# Nanobody substitutions at the helix and strand of a GRAM domain

An aspartate on a helix of the target, a bacterial GRAM domain-containing protein, is the most distinctive residue of the site: two loops of the nanobody binder converge on it. Nothing here has been tested at the bench, so all structures and binding outcomes are computed predictions.

Target sequence: MKIDLAPNEKLLREGAANLQRGLETVGGRLVLTDSRLVFSSHAFNVRTGTTDIPLSAVQSVRPCWTRFLGLFPLMPNSLAVATESGDHRFVLSGRSAWADAIGSAVSRLRA

Starting nanobody: QVQLVESGGGLVQAGGSLRLSCAASGISISDASMAWYRQDPGKQRALVARILLSGSTVYDDSVKGRFTISRDNAKNTVHLQMNSLKPEDTAVYYCNALDYSTLRQYWGQGTQVTVSS

Structure prediction before any mutation:
Amino acid sequence: MKIDLAPNEKLLREGAANLQRGLETVGGRLVLTDSRLVFSSHAFNVRTGTTDIPLSAVQSVRPCWTRFLGLFPLMPNSLAVATESGDHRFVLSGRSAWADAIGSAVSRLRA
Amino acid sequence: QVQLVESGGGLVQAGGSLRLSCAASGISISDASMAWYRQDPGKQRALVARILLSGSTVYDDSVKGRFTISRDNAKNTVHLQMNSLKPEDTAVYYCNALDYSTLRQYWGQGTQVTVSS
């Protein structure tokens, strides 16, 4: 699925990710631009959709552990993006680089 | 309360070295992008060096090869090793933190570096 960018919107980072929702994990792609963070699901057997997070709504970006059953830490490969409307947890490769990319983009927007 | 306290500045002859330190409290630098900025009299602060959460570093072109930024997450400190100092490096140097857990920036009070010819 291709993300439609606004005329002056720049793509900063893109990669495969799983969105963790309670006990479920939804596979897709995570895209960072200079204005928003967007997740698009790939799976046919779940409702396709996008999660569009304006960078202005991001409150924190923290590496965290991926949890089994929401309780047991398994691996240090998740990134938690907190917003006013809730937390979004992504299982992804290079979580520190993703945190740096998101944090830098938010900082530049708020400057 | 978040504090960044710089130390290690002073007077040094051209060609000499200094090591600046920034001790952080009230935040964990392991969750932050850390940087050193400089301020010349009558000018705005300018980036000198940045160390990202990933360990990647960014340097101003004028200091590349001479300055090295590093962090010690266990001691919650950031350092700037300044080698081959020139009179042009004379400035007040500020520690900066972008805390990803709050997305707030914090500044130290600055430390003077003076390089004599």

Numbering is sequential along each chain and follows no antibody scheme. The aspartate is the target's Asp100, distinct from the binder's Tyr100. The site spans the helix from Ser96 to Arg110 and a neighboring stretch, mostly strand, from Val58 to Pro63. All substitutions are in the binder.

## Tyr100Ser

When Tyr100Ser is introduced, the predicted complex is much weaker. In the starting design, this CDR3 tyrosine forms a backbone-to-backbone hydrogen bond with target Val61, lies against Ala99, Asp100 and Gly103, and hydrogen-bonds to Asp100. The serine variant has no reliable placement. Serine keeps a hydroxyl but probably cannot reach the aspartate or cover the helix.

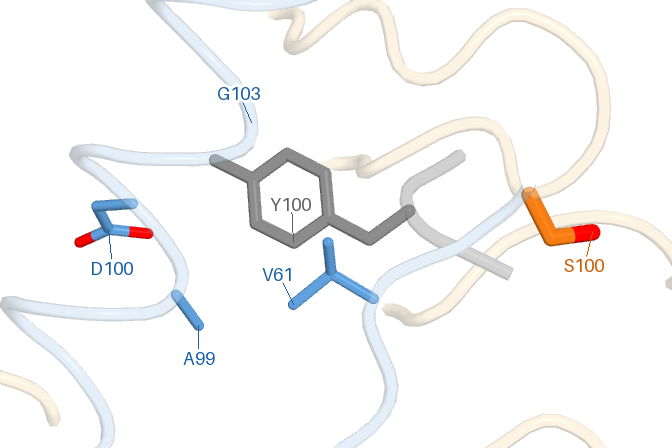
Tyr100Ser near target Val61, Ala99, Asp100 and Gly103, with the old side chain gray, the new one orange and target residues blue. Throughout, dashed lines are the polar contacts of just the one model drawn; the description keeps to bonds found in a majority of the models.

## Ser54Asn/Leu103Ile

The Ser54Asn/Leu103Ile variant, built from the starting design, is predicted to bind far more weakly. Ser54 in CDR2 touches target Ser96 and Ala97 and hydrogen-bonds to Asp100 through both backbone and side chain. Leu103 in CDR3 rests on target Val58, Gln59, Ser60 and Val106. The variant's position is uncertain, and either the longer polar group or the shifted branch could be responsible.

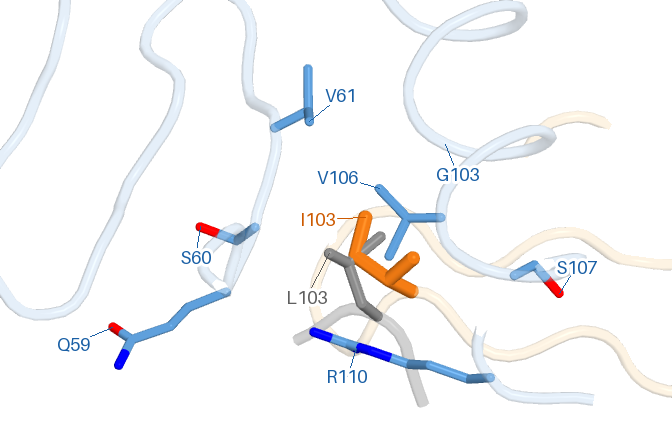
Leu103Ile near target Gln59, Ser60, Val106 and surrounding residues.

## Thr102Ile

The predicted effect of Thr102Ile on binding is strongly detrimental. Thr102 in CDR3 only grazes target Gln59 and Ser60, yet the variant cannot be placed with confidence. Such light contacts explain little, although a larger, nonpolar side chain may suit this polar edge poorly.

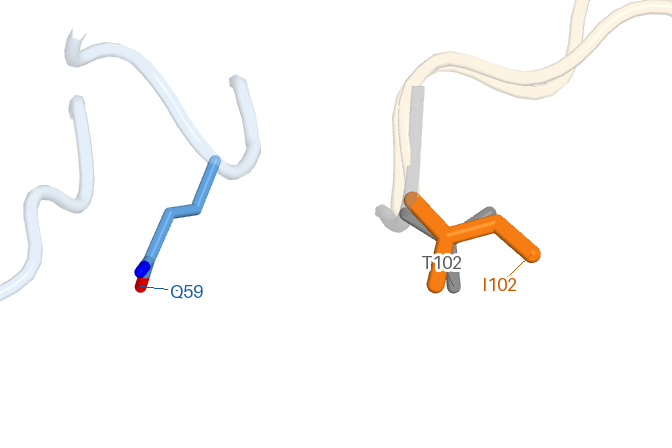
Thr102Ile beside target Gln59.

## Leu52Tyr

With Leu52Tyr, the modelled complex is tighter. Both leucine and tyrosine at this CDR2 position lie against target Asp100, so no new partner accounts for the gain. The ring may offer a broader surface to the helix. Nearby, binder Leu53 no longer rests on target Pro63, nor binder Ser54 on target Ala97. Tyr52 is carried forward.

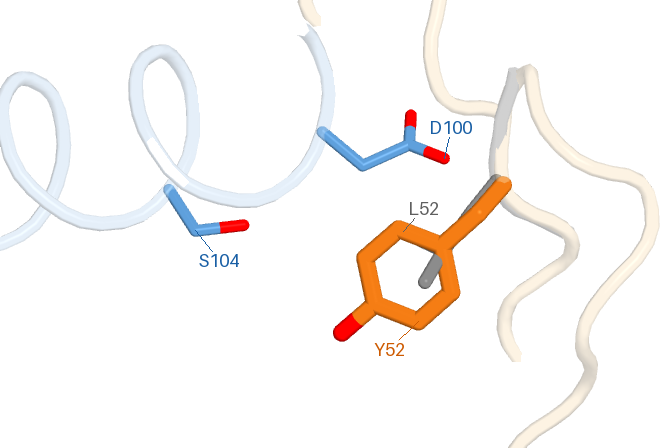
Leu52Tyr beside target Asp100 and Ser104.

## Ser54Ile/Tyr100Ala

Built from the best design so far, the Ser54Ile/Tyr100Ala variant is expected to be a much weaker binder. Both original side chains hydrogen-bond to target Asp100, and neither replacement can. No dependable binding arrangement emerges. Leaving the carboxylate without these partners is a plausible cause, but the two effects cannot be separated.

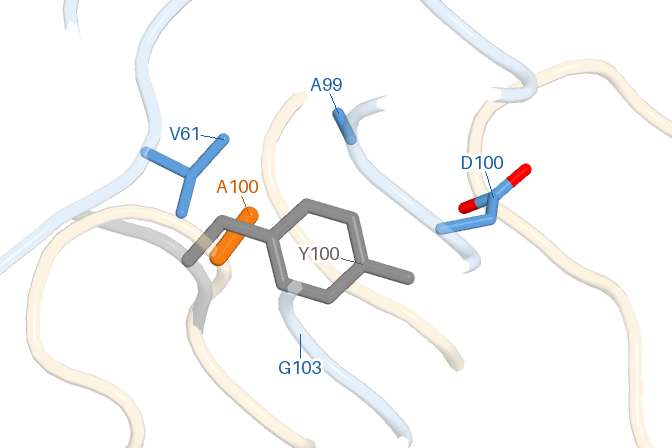
Tyr100Ala, with the variant laid onto the earlier design's pose, near target Val61, Ala99, Asp100 and Gly103.

## Leu53Tyr

The computed effect of Leu53Tyr is highly unfavorable. Leu53 in CDR2 sits against target Ser96 while its backbone hydrogen-bonds to Asp100. The tyrosine variant does not settle clearly on the target. The bulkier ring may crowd the helix and displace that backbone bond.

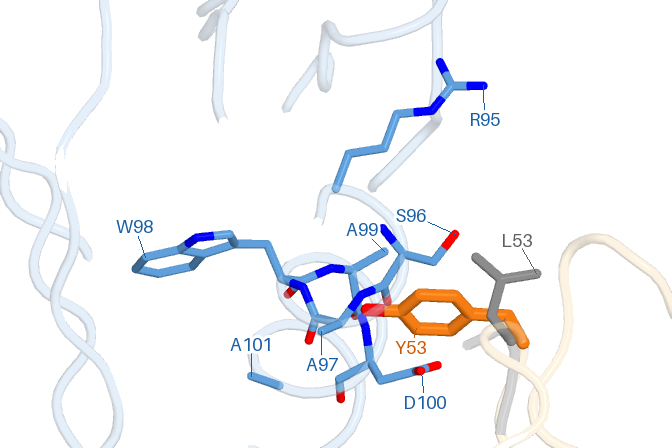
Leu53Tyr, overlaid on the earlier design's pose, beside the target segment from Arg95 to Ala101.

## Tyr100Phe/Ser101Thr

When Tyr100Phe/Ser101Thr is introduced, the predicted complex is far weaker. Phenylalanine keeps the ring but lacks the hydroxyl that bonds to target Asp100, while threonine adds a methyl group where Ser101 meets target Arg62. The variant's contacts are unresolved, and this pair alone cannot show which change matters.

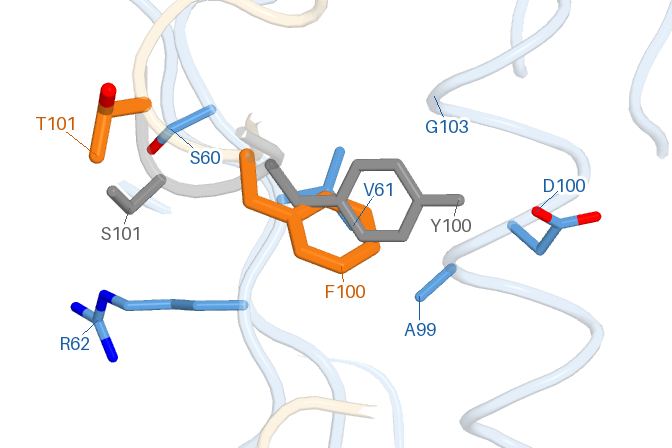
Tyr100Phe/Ser101Thr near target Val61, Arg62, Asp100 and their neighbors.

## Tyr100Lys

The Tyr100Lys variant of the best design so far is predicted to bind much more weakly. Lysine could in principle form a salt bridge with target Asp100, but no trustworthy placement is found. A flexible, charged chain is probably a poor substitute for a flat ring over target Ala99 and Gly103.

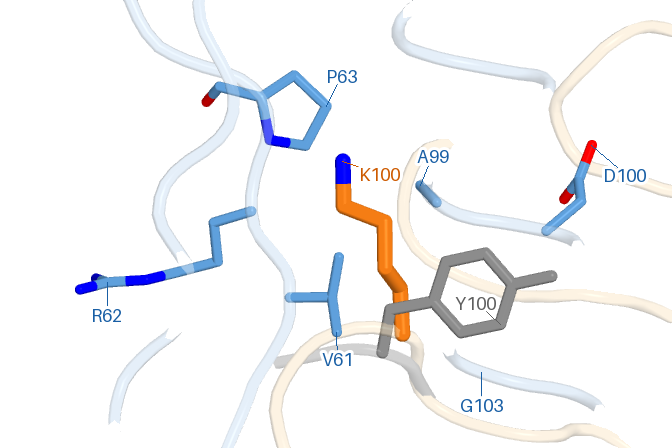
Tyr100Lys, superposed on the earlier design's pose, near target Val61, Pro63, Asp100 and adjacent residues.

## Leu98Ile

The effect of Leu98Ile on predicted binding is detrimental. This CDR3 position contacts target Ser107 both before and after the substitution, so no lost partner explains the decline. Isoleucine branches closer to the backbone and may fit the helix surface less well.

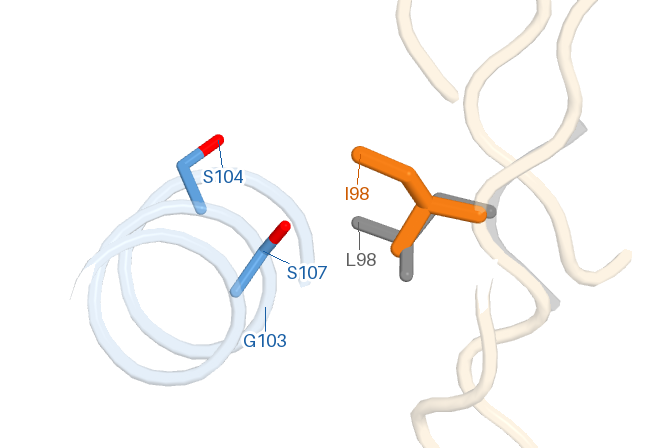
Leu98Ile beside target Gly103, Ser104 and Ser107.

## Tyr52Gly

Introducing Tyr52Gly gives a weaker modelled complex. Tyrosine lies against target Asp100, whereas glycine only brushes it. The nanobody still finds its site, which suggests that the ring adds useful packing without being essential.

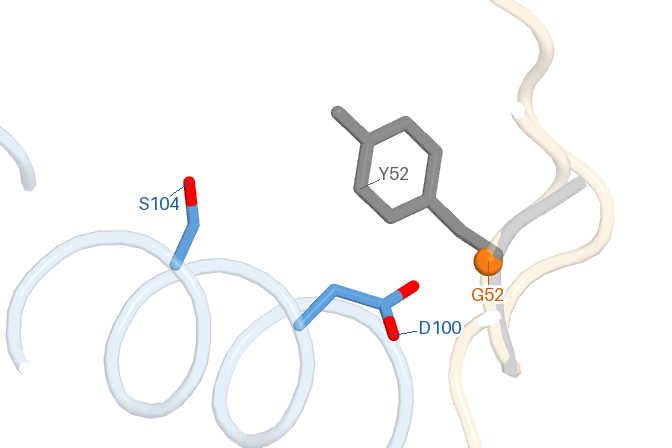
Tyr52Gly beside target Asp100 and Ser104.

## Tyr52His

The Tyr52His variant, also made from the best design so far, is expected to be by far the weaker binder. The contact with target Asp100 gives way to an uncertain placement. Since glycine costs less, reduced size cannot be the whole cause. The polar imidazole may be poorly accommodated here, but the contacts do not settle the question.

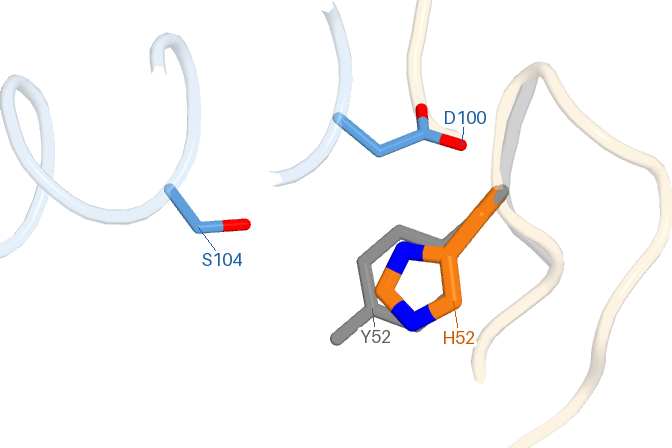
Tyr52His, laid onto the earlier design's pose, beside target Asp100 and Ser104.

## Tyr100Leu

The predicted effect of Tyr100Leu is severely detrimental, and the variant's orientation on the target is unclear. Leucine offers hydrophobic bulk for target Ala99 and Gly103, but it is shorter than tyrosine, is not flat, and has no side-chain donor for Asp100. Hydrophobicity alone appears insufficient.

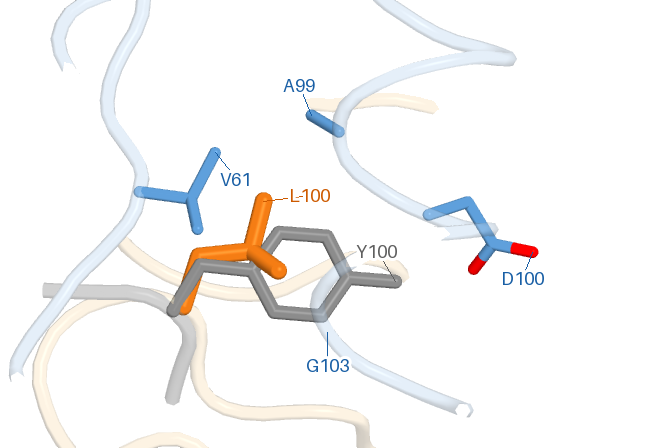
Tyr100Leu near target Val61, Ala99, Asp100 and Gly103.

## Tyr52Gly/Tyr100Phe

When Tyr52Gly/Tyr100Phe is introduced, the computed complex is much weaker. The pair removes one ring that lies against target Asp100 and the hydroxyl of another that bonds to it, leaving no well-defined pose. Tyr52Gly alone is less damaging, which points to a contribution from Tyr100Phe.

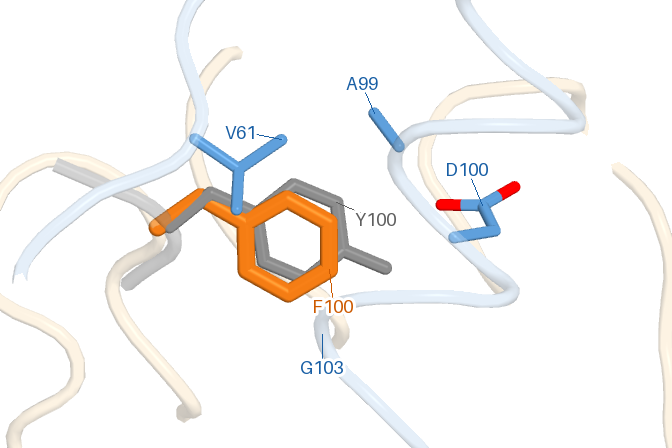
The Tyr100Phe substitution of this pair, near target Val61, Ala99, Asp100 and Gly103.

## Leu53Phe/Tyr100Lys

Compared with the best design so far, the Leu53Phe/Tyr100Lys variant is predicted to bind far more weakly. It enlarges the side chain next to target Ser96 and removes the ring spanning Ala99, Asp100 and Gly103. The candidate cannot be positioned reliably. Tyr100Lys has that effect by itself, so little can be concluded about Phe53.

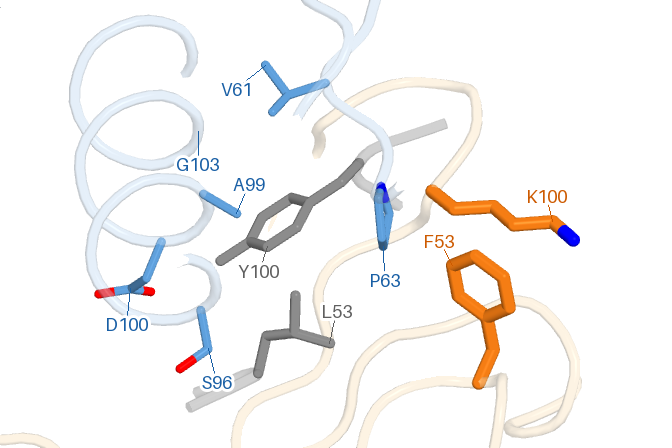
Leu53Phe/Tyr100Lys near target Val61, Pro63, Ser96, Asp100 and neighboring residues.

## Tyr100Phe

The modelled effect of Tyr100Phe alone is strongly unfavorable. The ring remains, as do the backbone groups that pair with target Val61, yet no convincing complex forms. Because only the hydroxyl is removed, this candidate is the clearest evidence that its hydrogen bond to target Asp100 helps hold the interface together.

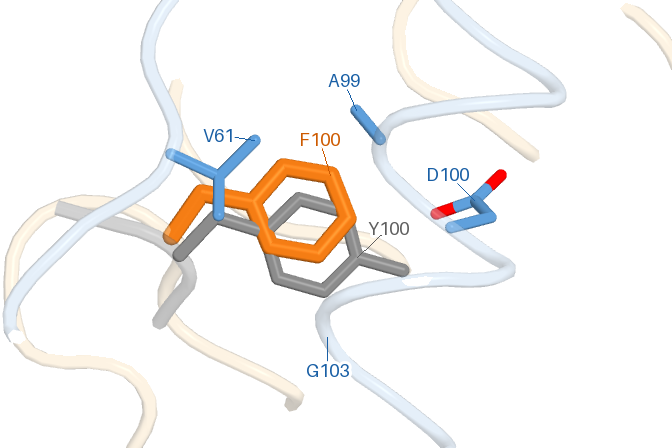
Tyr100Phe alone, near target Val61, Ala99, Asp100 and Gly103.

## Thr102Ile/Leu103Val

With Thr102Ile/Leu103Val, the predicted complex is again much weaker, and its geometry is uncertain. Thr102 skims target Gln59 and Ser60, while Leu103 reaches across Val58, Gln59, Ser60 and Val106. Valine may be too short to bridge strand and helix, but Thr102Ile alone is already highly damaging in the starting design.

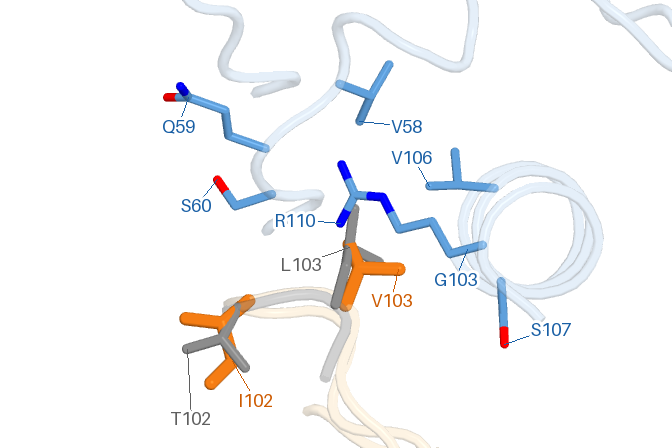
Thr102Ile/Leu103Val near target Val58, Gln59, Ser60, Val106 and surrounding residues.

## Leu53Pro/Leu103Ile

The Leu53Pro/Leu103Ile variant, built from the best design so far, is expected to bind much more weakly and has no settled placement. Proline lacks an amide hydrogen, so it cannot donate the backbone bond that Leu53 makes to target Asp100. Isoleucine reshapes the side chain resting on target Val58 through Ser60 and on Val106. Either could contribute.

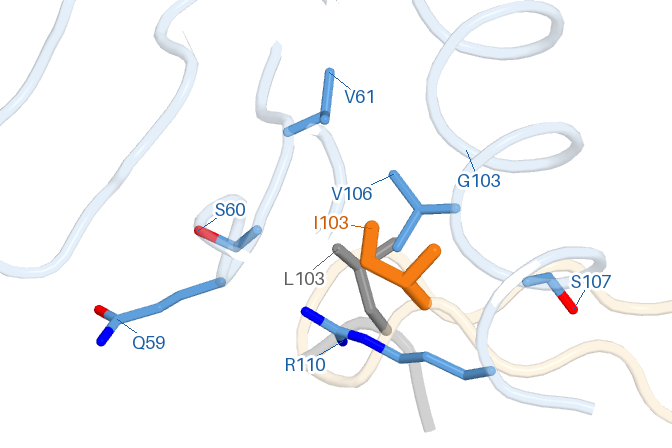
The Leu103Ile substitution of this pair, near target Gln59, Ser60, Val61 and Val106.

## Asp31Ile/Thr102Ser

The predicted effect of Asp31Ile/Thr102Ser on binding is favorable. Asp31 in CDR1 has no steady target contact, whereas Ile31 rests against target Pro63, whose nonpolar ring suits an aliphatic partner. Ser102 grazes only target Gln59, where threonine also brushes Ser60. The new hydrophobic contact is a plausible source of the gain, but neither substitution is examined alone. Both are carried forward.

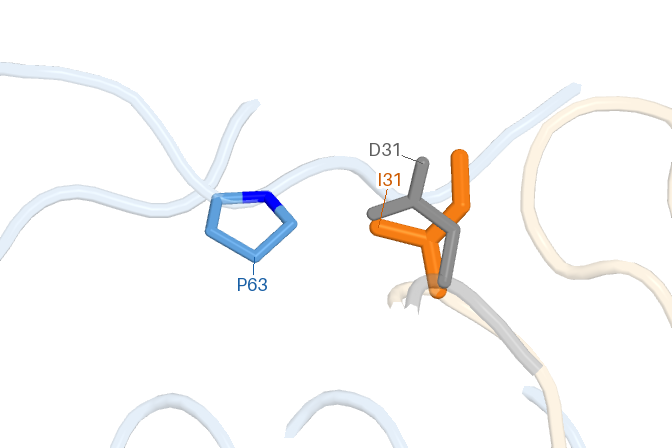
Asp31Ile beside target Pro63.

## The resulting design

The best design overall carries Asp31Ile/Leu52Tyr/Thr102Ser. It is predicted to bind far better than the starting nanobody, although confidence in its modelled interface is only moderate.

Final sequence: QVQLVESGGGLVQAGGSLRLSCAASGISISIASMAWYRQDPGKQRALVARIYLSGSTVYDDSVKGRFTISRDNAKNTVHLQMNSLKPEDTAVYYCNALDYSSLRQYWGQGTQVTVSS

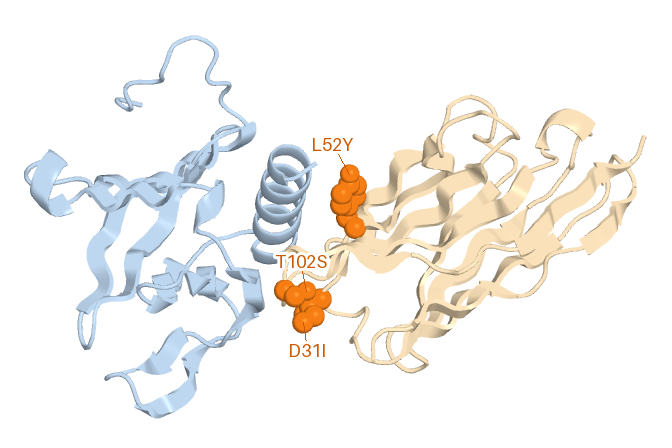
The whole final complex, with the target pale blue, the binder pale orange and the side chains that differ from the start as orange spheres.

## What the target wants from a binder

The predictions favor a binder that surrounds target Asp100 with hydrogen-bond donors and close packing. Binder Tyr100 is the best-supported requirement: its backbone pairs with target Val61, its ring covers the helix, and its hydroxyl reaches the aspartate. Serine, lysine, leucine and even phenylalanine each bring a large predicted loss. In CDR2, the backbones of Leu53 and Ser54 and the side chain of Ser54 also bond to the aspartate, and tyrosine is preferred at position 52 over leucine, glycine or histidine.

Around this core, the modelled interface uses aliphatic side chains: binder Ile31 on target Pro63, Leu98 on target Gly103 and Ser107, and Leu103 between the target's strand and Val106. Binder Gln105 adds a hydrogen bond to target Ser107, although that position is never varied. Position 102 appears to suit a small polar residue.

The predictions argue against replacing Tyr100, placing tyrosine at 53 or histidine at 52, and using isoleucine at 98 or 102. Keeping Ser54 and Leu103 is also prudent, though the evidence there comes only from paired substitutions.